Editing a nanobody against a staphylococcal YlbF family regulator

Target, a YlbF family regulator from Staphylococcus: MYDKAEIIAKAQALSDQIKALETVKEYQKVEQQIHRNHHIDAWMADLKQRQKQSVNLQNYGKMEAFKRSEAEIAEIQQKINALPIVTEFRDAQADANDLLQMMINTMADQLNAAHHKQ

Starting nanobody, numbered sequentially rather than by an antibody scheme: QVQLVESGGGSVQAGGSLRLSCAASGNISRIKIMGWFRQAPGKEREGVAALYKDDGSTYYADSVKGRFTVSLDNAKNTVYLQMNSLKPEDTALYYCAANTIWLPFGVLDADWYPYWGQGTQVTVSA

Predicted starting complex, target first:
């Protein structure tokens, strides 16, 4: 007869592994969808060109033109940020980052525990 | 307008650790993303890690995931790159970079970053 606590612990460990796989799958899925979106590609290309122009305006002291350029950049950025797929990507990225940080913290905790037991 | 100064580079044996620092000054309120890049001799500059200042979220190159951690100290306007389990292939000149545009992706593309530090050398011996 299995210990009830042991069965619950194993089920939780499996659930954690499944969640980690789902996190990676979700990230990969959203990443593929973004790369196929030509509207996003076009807006990102426009944004990159405008940023380079904006930096030049600032470097040459054209402050009124610089302020207008930054406002136009912000407008394009708002259009990109309003897309549901961008929000989805940001959420998937945050989930993947939380998983990575948890792995790093677990490794650090195991190293500290090993040193302390000496 | 935005000035970046790296420090903390040096020499270490494989398996060792280093922590790089990047102090930002000037018009730092416009910074949306801080990035770390590196360039090994004879190679193109490559993205290593990035941090979004708005929520602290991070993004890493596959080659450094699980070994490197980027973090921000807002009080000091300083971004750190903690590098653990260093390998000889991590040997490079490491650059801090800042971007005033929020990017949904492509944050490790150096072409997006208008502001750069001078670089700090990291050398990892076998």
């Amino acid at each position: 007869m299995y210990d009830k606590a042991e069965i619950i612990a194993k089920a939780q460990a499996l659930s954690d592994q499944i969640k980690a796989l789902e996190t990676v799958k979700e990230y990969q899925k959203v990443e593929q969808q973004i790369h196929r979106n030509h509207h996003i590609d076009a807006w990102m290309a426009d944004l990159k060109q405008r940023q380079k122009q904006s930096v030049n305006l600032q470097n040459y002291g054209k402050m009124e033109a610089f302020k207008r350029s930054e406002a136009e950049i912000a407008e394009i950025q708002q259009k990109i940020n309003a897309l549901p797929i961008v929000t989805e990507f940001r959420d998937a990225q945050a989930d993947a980052n939380d998983l990575l940080q948890m792995m790093i913290n677990t490794m650090a905790d195991q190293l500290n525990a090993a040193h302390h037991k000496q | 307008q935005v000035q970046l100064v790296e420090s903390g580079g040096g020499s270490v044996q494989a398996g060792g650790s280093l922590r790089l620092s990047c102090a930002a000054s000037g018009n730092i309120s416009r910074i949306k993303i801080m990035g770390w890049f590196r360039q090994a001799p004879g190679k193109e500059r490559e993205g290593v890690a990035a941090l979004y200042k708005d929520d602290g979220s991070t993004y890493y190159a596959d080659s450094v995931k699980g070994r490197f951690t980027v973090s921000l100290d807002n009080a000091k306007n300083t971004v750190y790159l903690q590098m653990n389990s260093l390998k000889p292939e991590d040997t490079a000149l490491y650059y801090c970079a800042a971007n005033t545009i929020w990017l949904p992706f492509g944050v490790l593309d150096a072409d997006w970053y208008p502001y750069w530090g001078q670089g700090t050398q990291v050398t990892v011996s076998a």

All structures here were modelled, and each edit's effect was judged from the predicted interface rather than measured.

1. The first design carried R30L+T100A. Arg30, in the nanobody's CDR1, had lain against target Phe66 and formed a salt bridge with target Glu70, while Thr100 in CDR3 had only grazed target Gln51. The design ranked about level with the start, which remained the running best. Leu30 made no lasting contact, Ala100 still grazed Gln51, and binder Asp55 lost its salt bridge to target Arg90. Neither ion pair appeared essential.

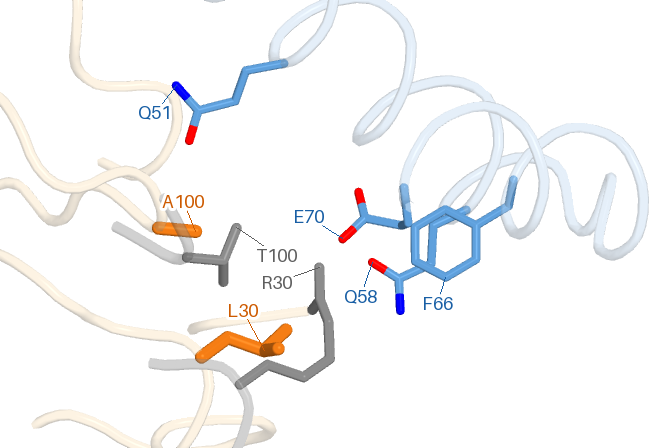
R30L+T100A near target Gln51, Phe66 and Glu70, with old side chains in gray, new ones in orange and target residues in blue. These views use one predicted model apiece and draw its polar contacts as dashes; some don't hold up in repeat predictions, and the text doesn't count them.

2. D55S replaced the CDR2 aspartate that paired with target Arg90. The edit was predicted to strengthen binding, and this design became the running best. Ser55 rested against target Gln93, and its backbone hydrogen-bonded to target Asn97. Binder Tyr52 and Ser57 also engaged Gln93, and binder Trp102 reached target Phe89, although binder Thr58 lost its bond to Asn97. A small neutral residue probably let the loop settle against the two target amides.

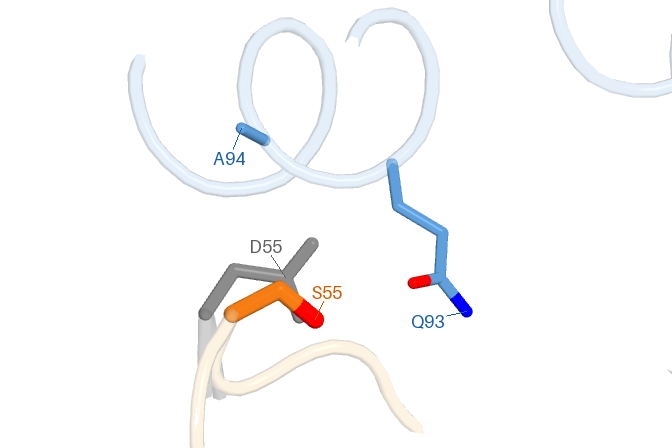
D55S beside target Gln93 and Ala94, with the old binder laid onto the new pose.

3. F105W+D109K altered two CDR3 residues. Phe105 had nestled among target His35, Ile40 and Met44, and Asp109 had brushed target Lys48. The result was a poorer predicted binder than the running best. Trp105 touched only target Ile34 and His35, and Lys109 found no partner. The larger ring may have fitted the patch badly, or the new positive charge may have been unwelcome near Lys48.

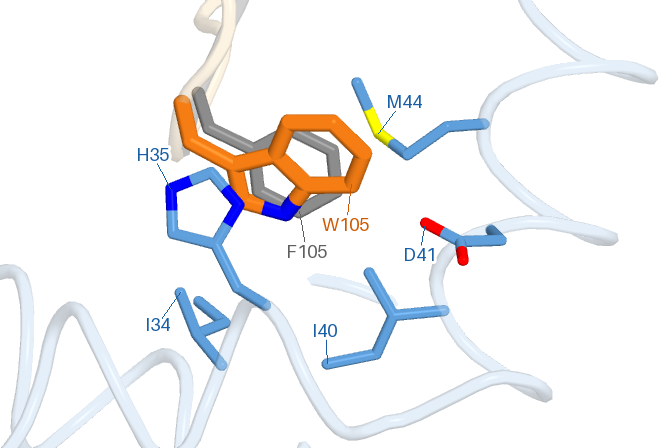
F105W with target Ile34, His35, Ile40 and Met44.

4. In Y59D+F105W+P114D, the same tryptophan edit came with two aspartates. Tyr59 in CDR2 had hydrogen-bonded to target Tyr27, Phe105 had occupied its patch around target Ile40, and Pro114 in CDR3 had leaned on target Gln51 and Val55. This design ranked worse. Trp105 made broad contact this time, and Asp114 kept the proline's partners while hydrogen-bonding to Gln51. Asp59, however, lost the Tyr27 bond and sat near target Glu31, so repulsion between the two acids was one plausible cost.

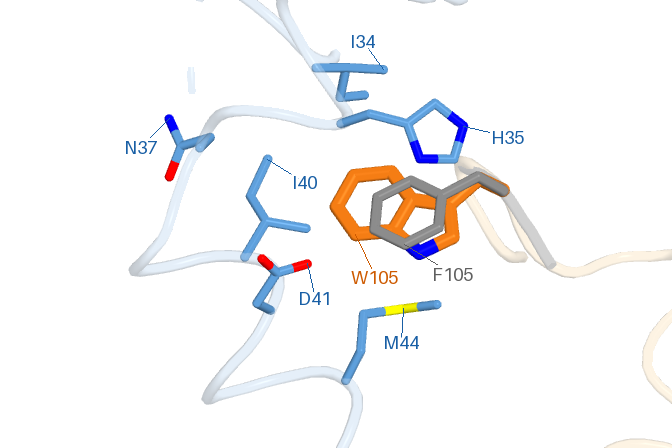
F105W with target Ile34, His35, Ile40, Asp41 and Met44.

5. The next edits were S55V+S57D+F105N. Both CDR2 serines had contacted target Gln93, Ser57 through a hydrogen bond to its backbone, and Phe105 had covered target His35, Ile40 and Met44. Together the edits were expected to reduce affinity. Val55 kept only the backbone bond to target Asn97, and Asp57 merely skimmed the surface. Asn105 hydrogen-bonded to His35 but left Ile40 and Met44. The new polar bond probably could not repay the losses in both loops.

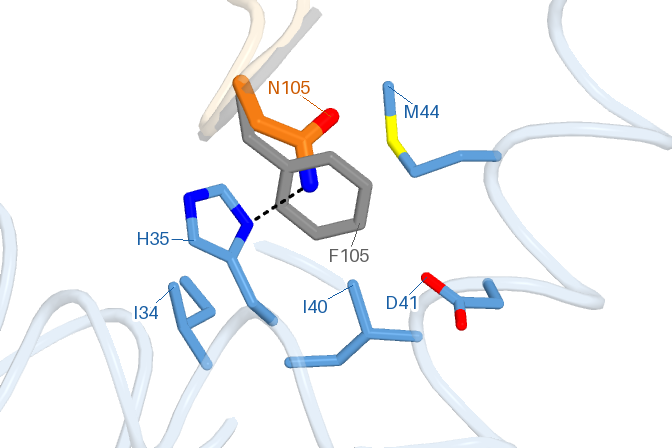
F105N near target His35, Ile40 and Met44.

6. V107S changed a CDR3 valine that had no regular contact with the target. The design ranked below the running best. Ser107 made no contact either, but binder Phe105 lost touch with target Ile40, which suggested an indirect effect on the shape of the loop.

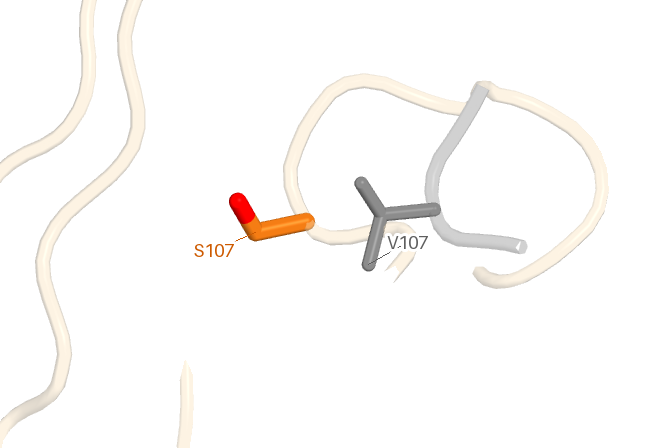
V107S, with no target residue close enough to be drawn.

7. S55N+N99T+I101L made three conservative exchanges. Ser55 had contacted target Gln93 and Asn97. In CDR3, Asn99 had hydrogen-bonded to target Gln51, and Ile101 had sat against target Leu47, Gln51 and Ile73. A better predicted binder emerged and became the running best. Asn55 hydrogen-bonded to Gln93, Thr99 preserved the Gln51 bond, and Leu101 kept Leu47 and Gln51 while leaving Ile73. The backbone of binder Trp112 also bonded to Gln51. Better pairing with the two glutamines, whose amides both donate and accept hydrogen bonds, may have helped, but no edit could be credited alone.

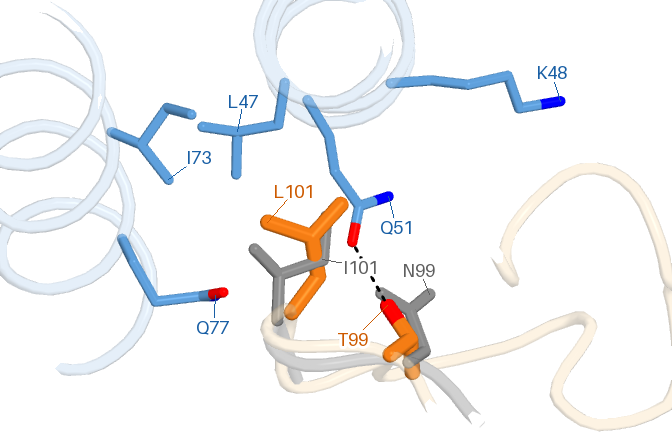
I101L and N99T near target Leu47, Gln51 and Ile73.

8. L101V+D111R shortened one CDR3 side chain and reversed the charge of another. Leu101 had lain against target Leu47 and Gln51, and Asp111 had formed salt bridges with target Lys48 and Lys52. The pair was predicted to weaken binding greatly. No reliable binding pose was found, so new contacts could not be read. An arginine facing two lysines was a likely liability, and valine may also have been too short for its site.

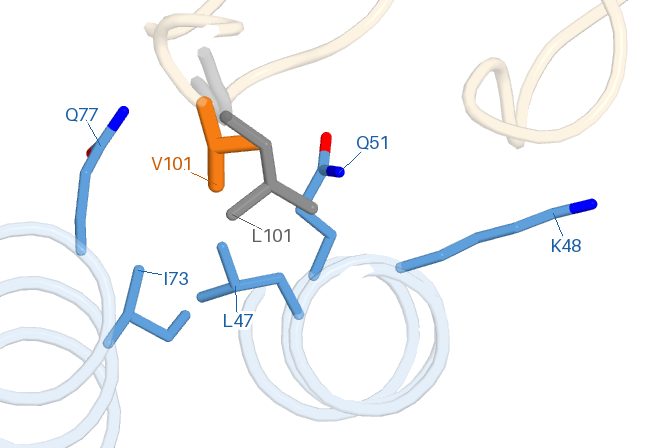
L101V with target Leu47, Gln51 and Ile73.

9. D54S+N55S+T100G acted on CDR2 and CDR3. Asp54 had paired with target Arg90, Asn55 had hydrogen-bonded to target Gln93, and Thr100 had bonded to target Gln51 through both side chain and backbone. The design ranked far worse. Neither new serine held the target, Gly100 retained only the backbone bond, and binder Trp102 slipped off target Phe89. Since Ser55 had served well earlier, the loss of the Asp54 charge or the Thr100 side chain seemed the likelier cause.

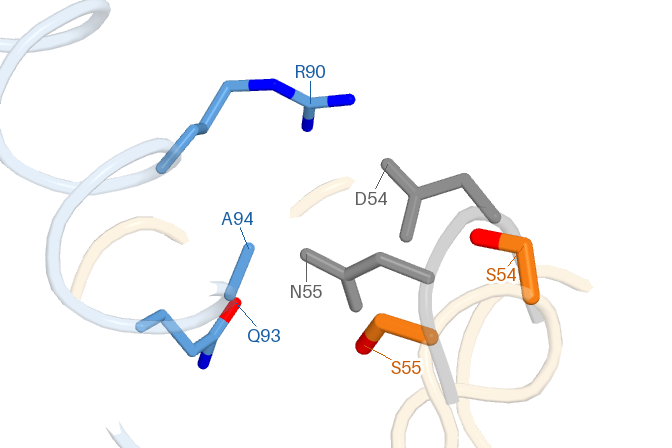
N55S and D54S near target Arg90 and Gln93.

10. Y52L+L101F+P114G replaced three packing residues. Tyr52 in CDR2 had rested on target Gln93, Leu101 on target Leu47 and Gln51, and Pro114 on target Gln51 and Val55. This was a much poorer predicted binder, and the model could not place it with confidence. Phenylalanine may have crowded the site at 101 and glycine may have loosened CDR3, but there were no contacts against which to check either idea.

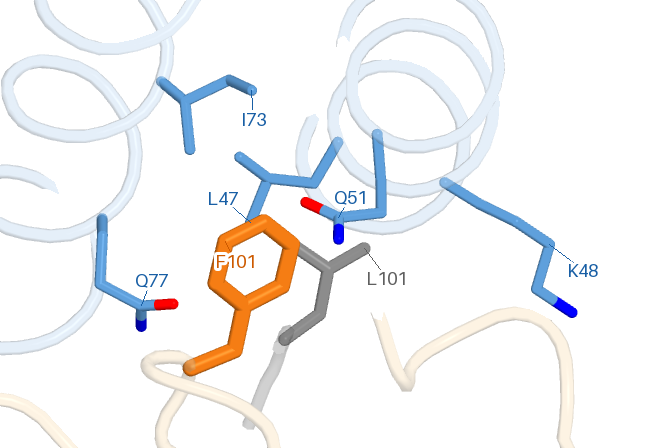
L101F with target Leu47, Gln51 and Ile73.

11. M34L changed a CDR1 methionine that did not engage the target. Predicted binding was essentially unchanged, and the running best was kept. Leu34 also stayed out of the interface, where one hydrophobic residue could apparently stand in for another of similar size.

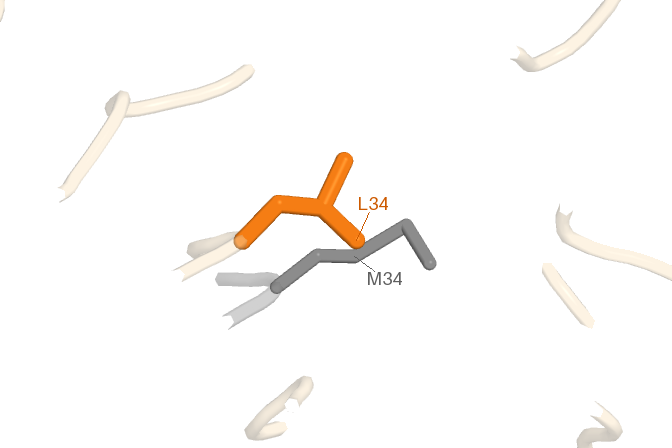
M34L, with no target residue near enough to appear.

12. T99G+L101I+P114A involved three CDR3 residues around target Gln51. Thr99 had hydrogen-bonded to it, while Leu101 and Pro114 had flanked it and touched target Leu47 and Val55, respectively. The design ranked worse. Ile101 regained target Ile73, but Gly99 lost its contact and Ala114 only brushed Val55. Stripping side chains from around Gln51 probably cost more than the isoleucine recovered.

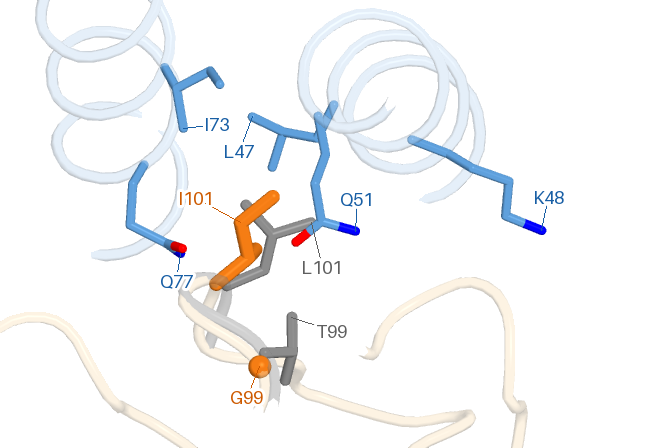
L101I and T99G near target Leu47, Gln51 and Ile73.

13. T58G+P104D came next. Thr58 in CDR2 had just reached target Leu100, and Pro104 in CDR3 had sat against target Ile34 and Met44. A large reduction in affinity was expected. Gly58 made a backbone bond to target Asn97, and Asp104 lay by target Val86 and Phe89 and paired with target Arg90. Meanwhile binder Asp54 lost Arg90, and binder Asn55 and Ser57 lost contacts with target Gln93. The new salt bridge seemed to have displaced an existing one while putting a charge on a largely nonpolar surface.

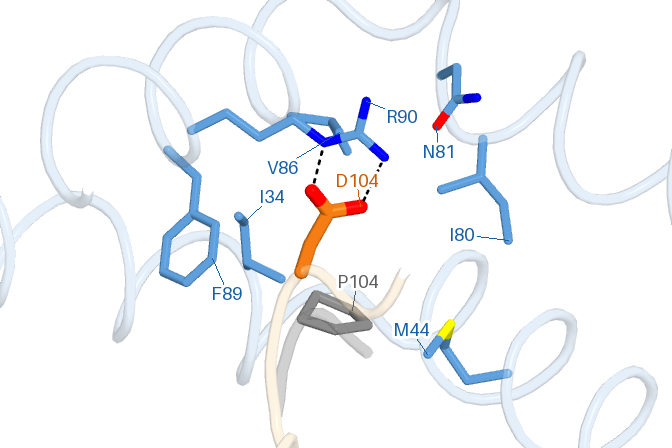
P104D among target Ile34, Met44, Val86, Phe89 and Arg90.

14. T58S+P114S introduced two serines. Thr58 had been at the fringe of target Leu100, and Pro114 had covered target Gln51 and Val55. The edits were predicted to weaken binding. Ser58 remained peripheral, and Ser114 hydrogen-bonded to Gln51 but gave up Val55. Proline's nonpolar ring and rigid backbone may have been worth more than that bond, as every design that replaced it, always alongside other edits, had ranked worse.

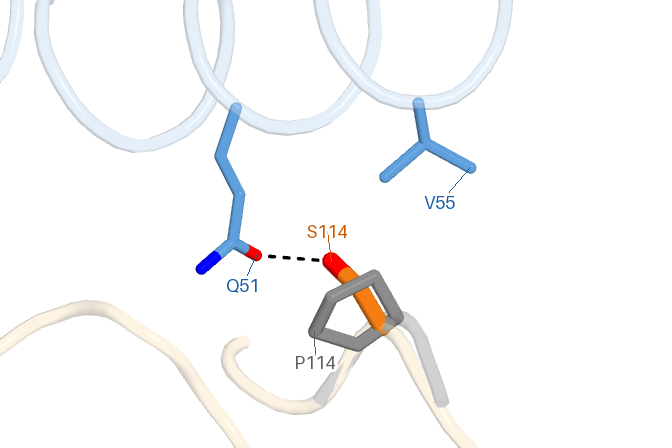
P114S beside target Gln51 and Val55.

15. V107S+A110P changed two CDR3 residues, neither of which had held the target. The design ranked far better and took over as the running best. The new residues made no contact themselves, but their neighbours shifted. Binder Pro104 added target Val86, binder Phe105 gained target Glu31 and left Met44, and the backbone of binder Gly106 hydrogen-bonded to Glu31. Proline may have steadied a favorable loop shape. V107S alone had ranked worse in an earlier background, but A110P was never tried alone, so the gain could be assigned only to the pair.

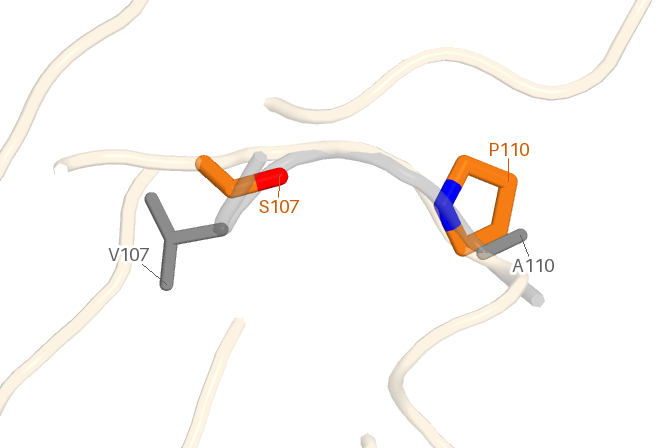
V107S+A110P, with no target residue within drawing range.

16. P104R+G106E+Y115E placed three charges in CDR3. Pro104 had contacted target Ile34, Met44 and Val86, the Gly106 backbone had bonded to target Glu31, and Tyr115 had lain against target Val55. The outcome was a far poorer predicted binder. Arg104 paired with target Asp41 but kept only Ile34 of the proline's partners, and neither glutamate engaged the target. Binder Thr100 also lost its side-chain bond to target Gln51. Lost nonpolar contact, and perhaps repulsion between Glu106 and Glu31, probably outweighed the salt bridge.

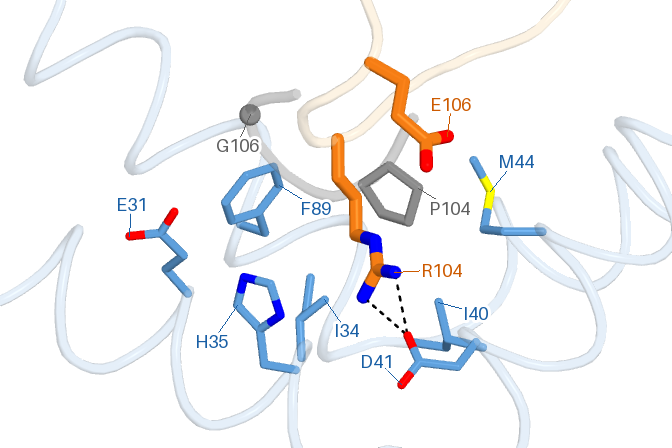
P104R and G106E near target Glu31, Ile34, Asp41 and Met44.

17. N55S+F105K replaced Asn55, which had hydrogen-bonded to target Gln93, and Phe105, which had rested against target Glu31 and His35. This design ranked worse than the running best. Ser55 contacted target Gln93 and Asn97, while Lys105 bonded to the target backbone at Ile34 and His35, paired with target Asp41 and touched target Met44. Binder Thr100, however, lost both bonds to target Gln51, and binder Tyr52 left Gln93. The lysine may have won its partners by pulling the loop out of position.

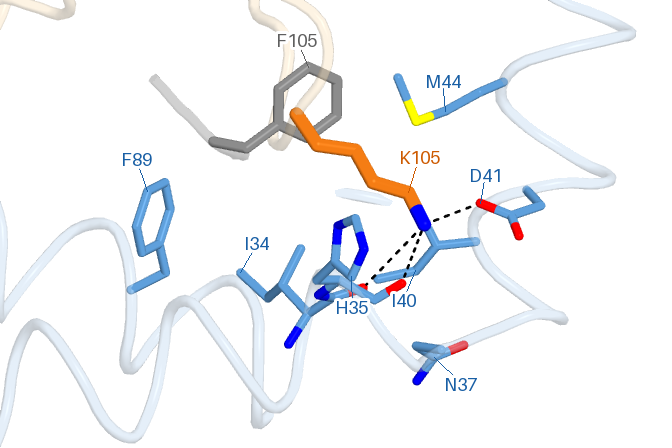
F105K with target Ile34, His35, Asp41 and Met44.

18. L101A trimmed the leucine that had lain against target Leu47 and Gln51. This single edit was expected to reduce affinity sharply. Ala101 only grazed those residues and target Gln77, and binder Thr100 and Trp112 both lost their backbone bonds to Gln51. The leucine thus appeared both to fill a hydrophobic site and to hold nearby hydrogen bonds in register.

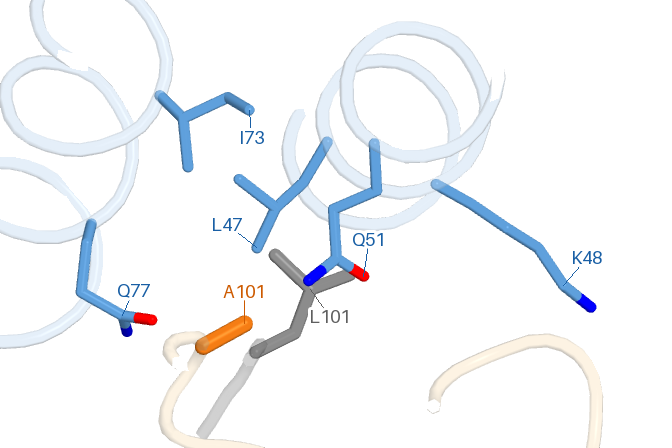
L101A with target Leu47, Gln51 and Gln77.

The best design overall was design 15, which ranked far better than the start and had a confidently predicted interface. It carried D55N+N99T+I101L+V107S+A110P, position 55 having passed through serine.

Final nanobody: QVQLVESGGGSVQAGGSLRLSCAASGNISRIKIMGWFRQAPGKEREGVAALYKDNGSTYYADSVKGRFTVSLDNAKNTVYLQMNSLKPEDTALYYCAATTLWLPFGSLDPDWYPYWGQGTQVTVSA

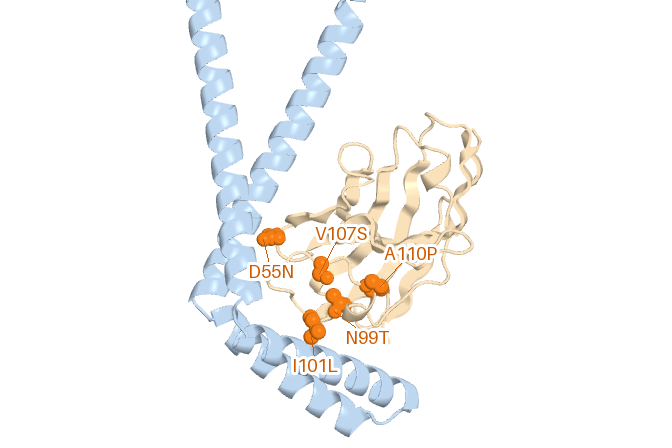
The final complex, with the target in pale blue, the binder in pale orange and the side chains that differ from the start as orange spheres.

Against this helical target, the predictions favored an interface carried mainly by CDR3. The clearest need was a sizeable aliphatic side chain at binder position 101, against target Leu47 and Gln51: leucine or isoleucine served, and alanine did not. Around Gln51, the best design placed hydrogen bonds from binder Thr99, Thr100 and the Trp112 backbone, with binder Pro114 and Tyr115 covering target Val55. Binder Trp102 and Pro104 met the nonpolar surface of target Ile34, Met44, Val86 and Phe89, and phenylalanine at 105 was never bettered. Binder Trp102, which was never edited, and the pairing of Ser107 with Pro110 completed the favored loop.

The predictions also favored acids at binder position 111, facing target Lys48 and Lys52, and at 54, facing target Arg90, with a small neutral polar residue at 55 beside target Gln93. They weighed against designs that put like charges together, placed a charge at 104, stripped side chains from around Gln51, or traded nonpolar packing for a new hydrogen bond or salt bridge, although most of these lessons came from edits made in combination.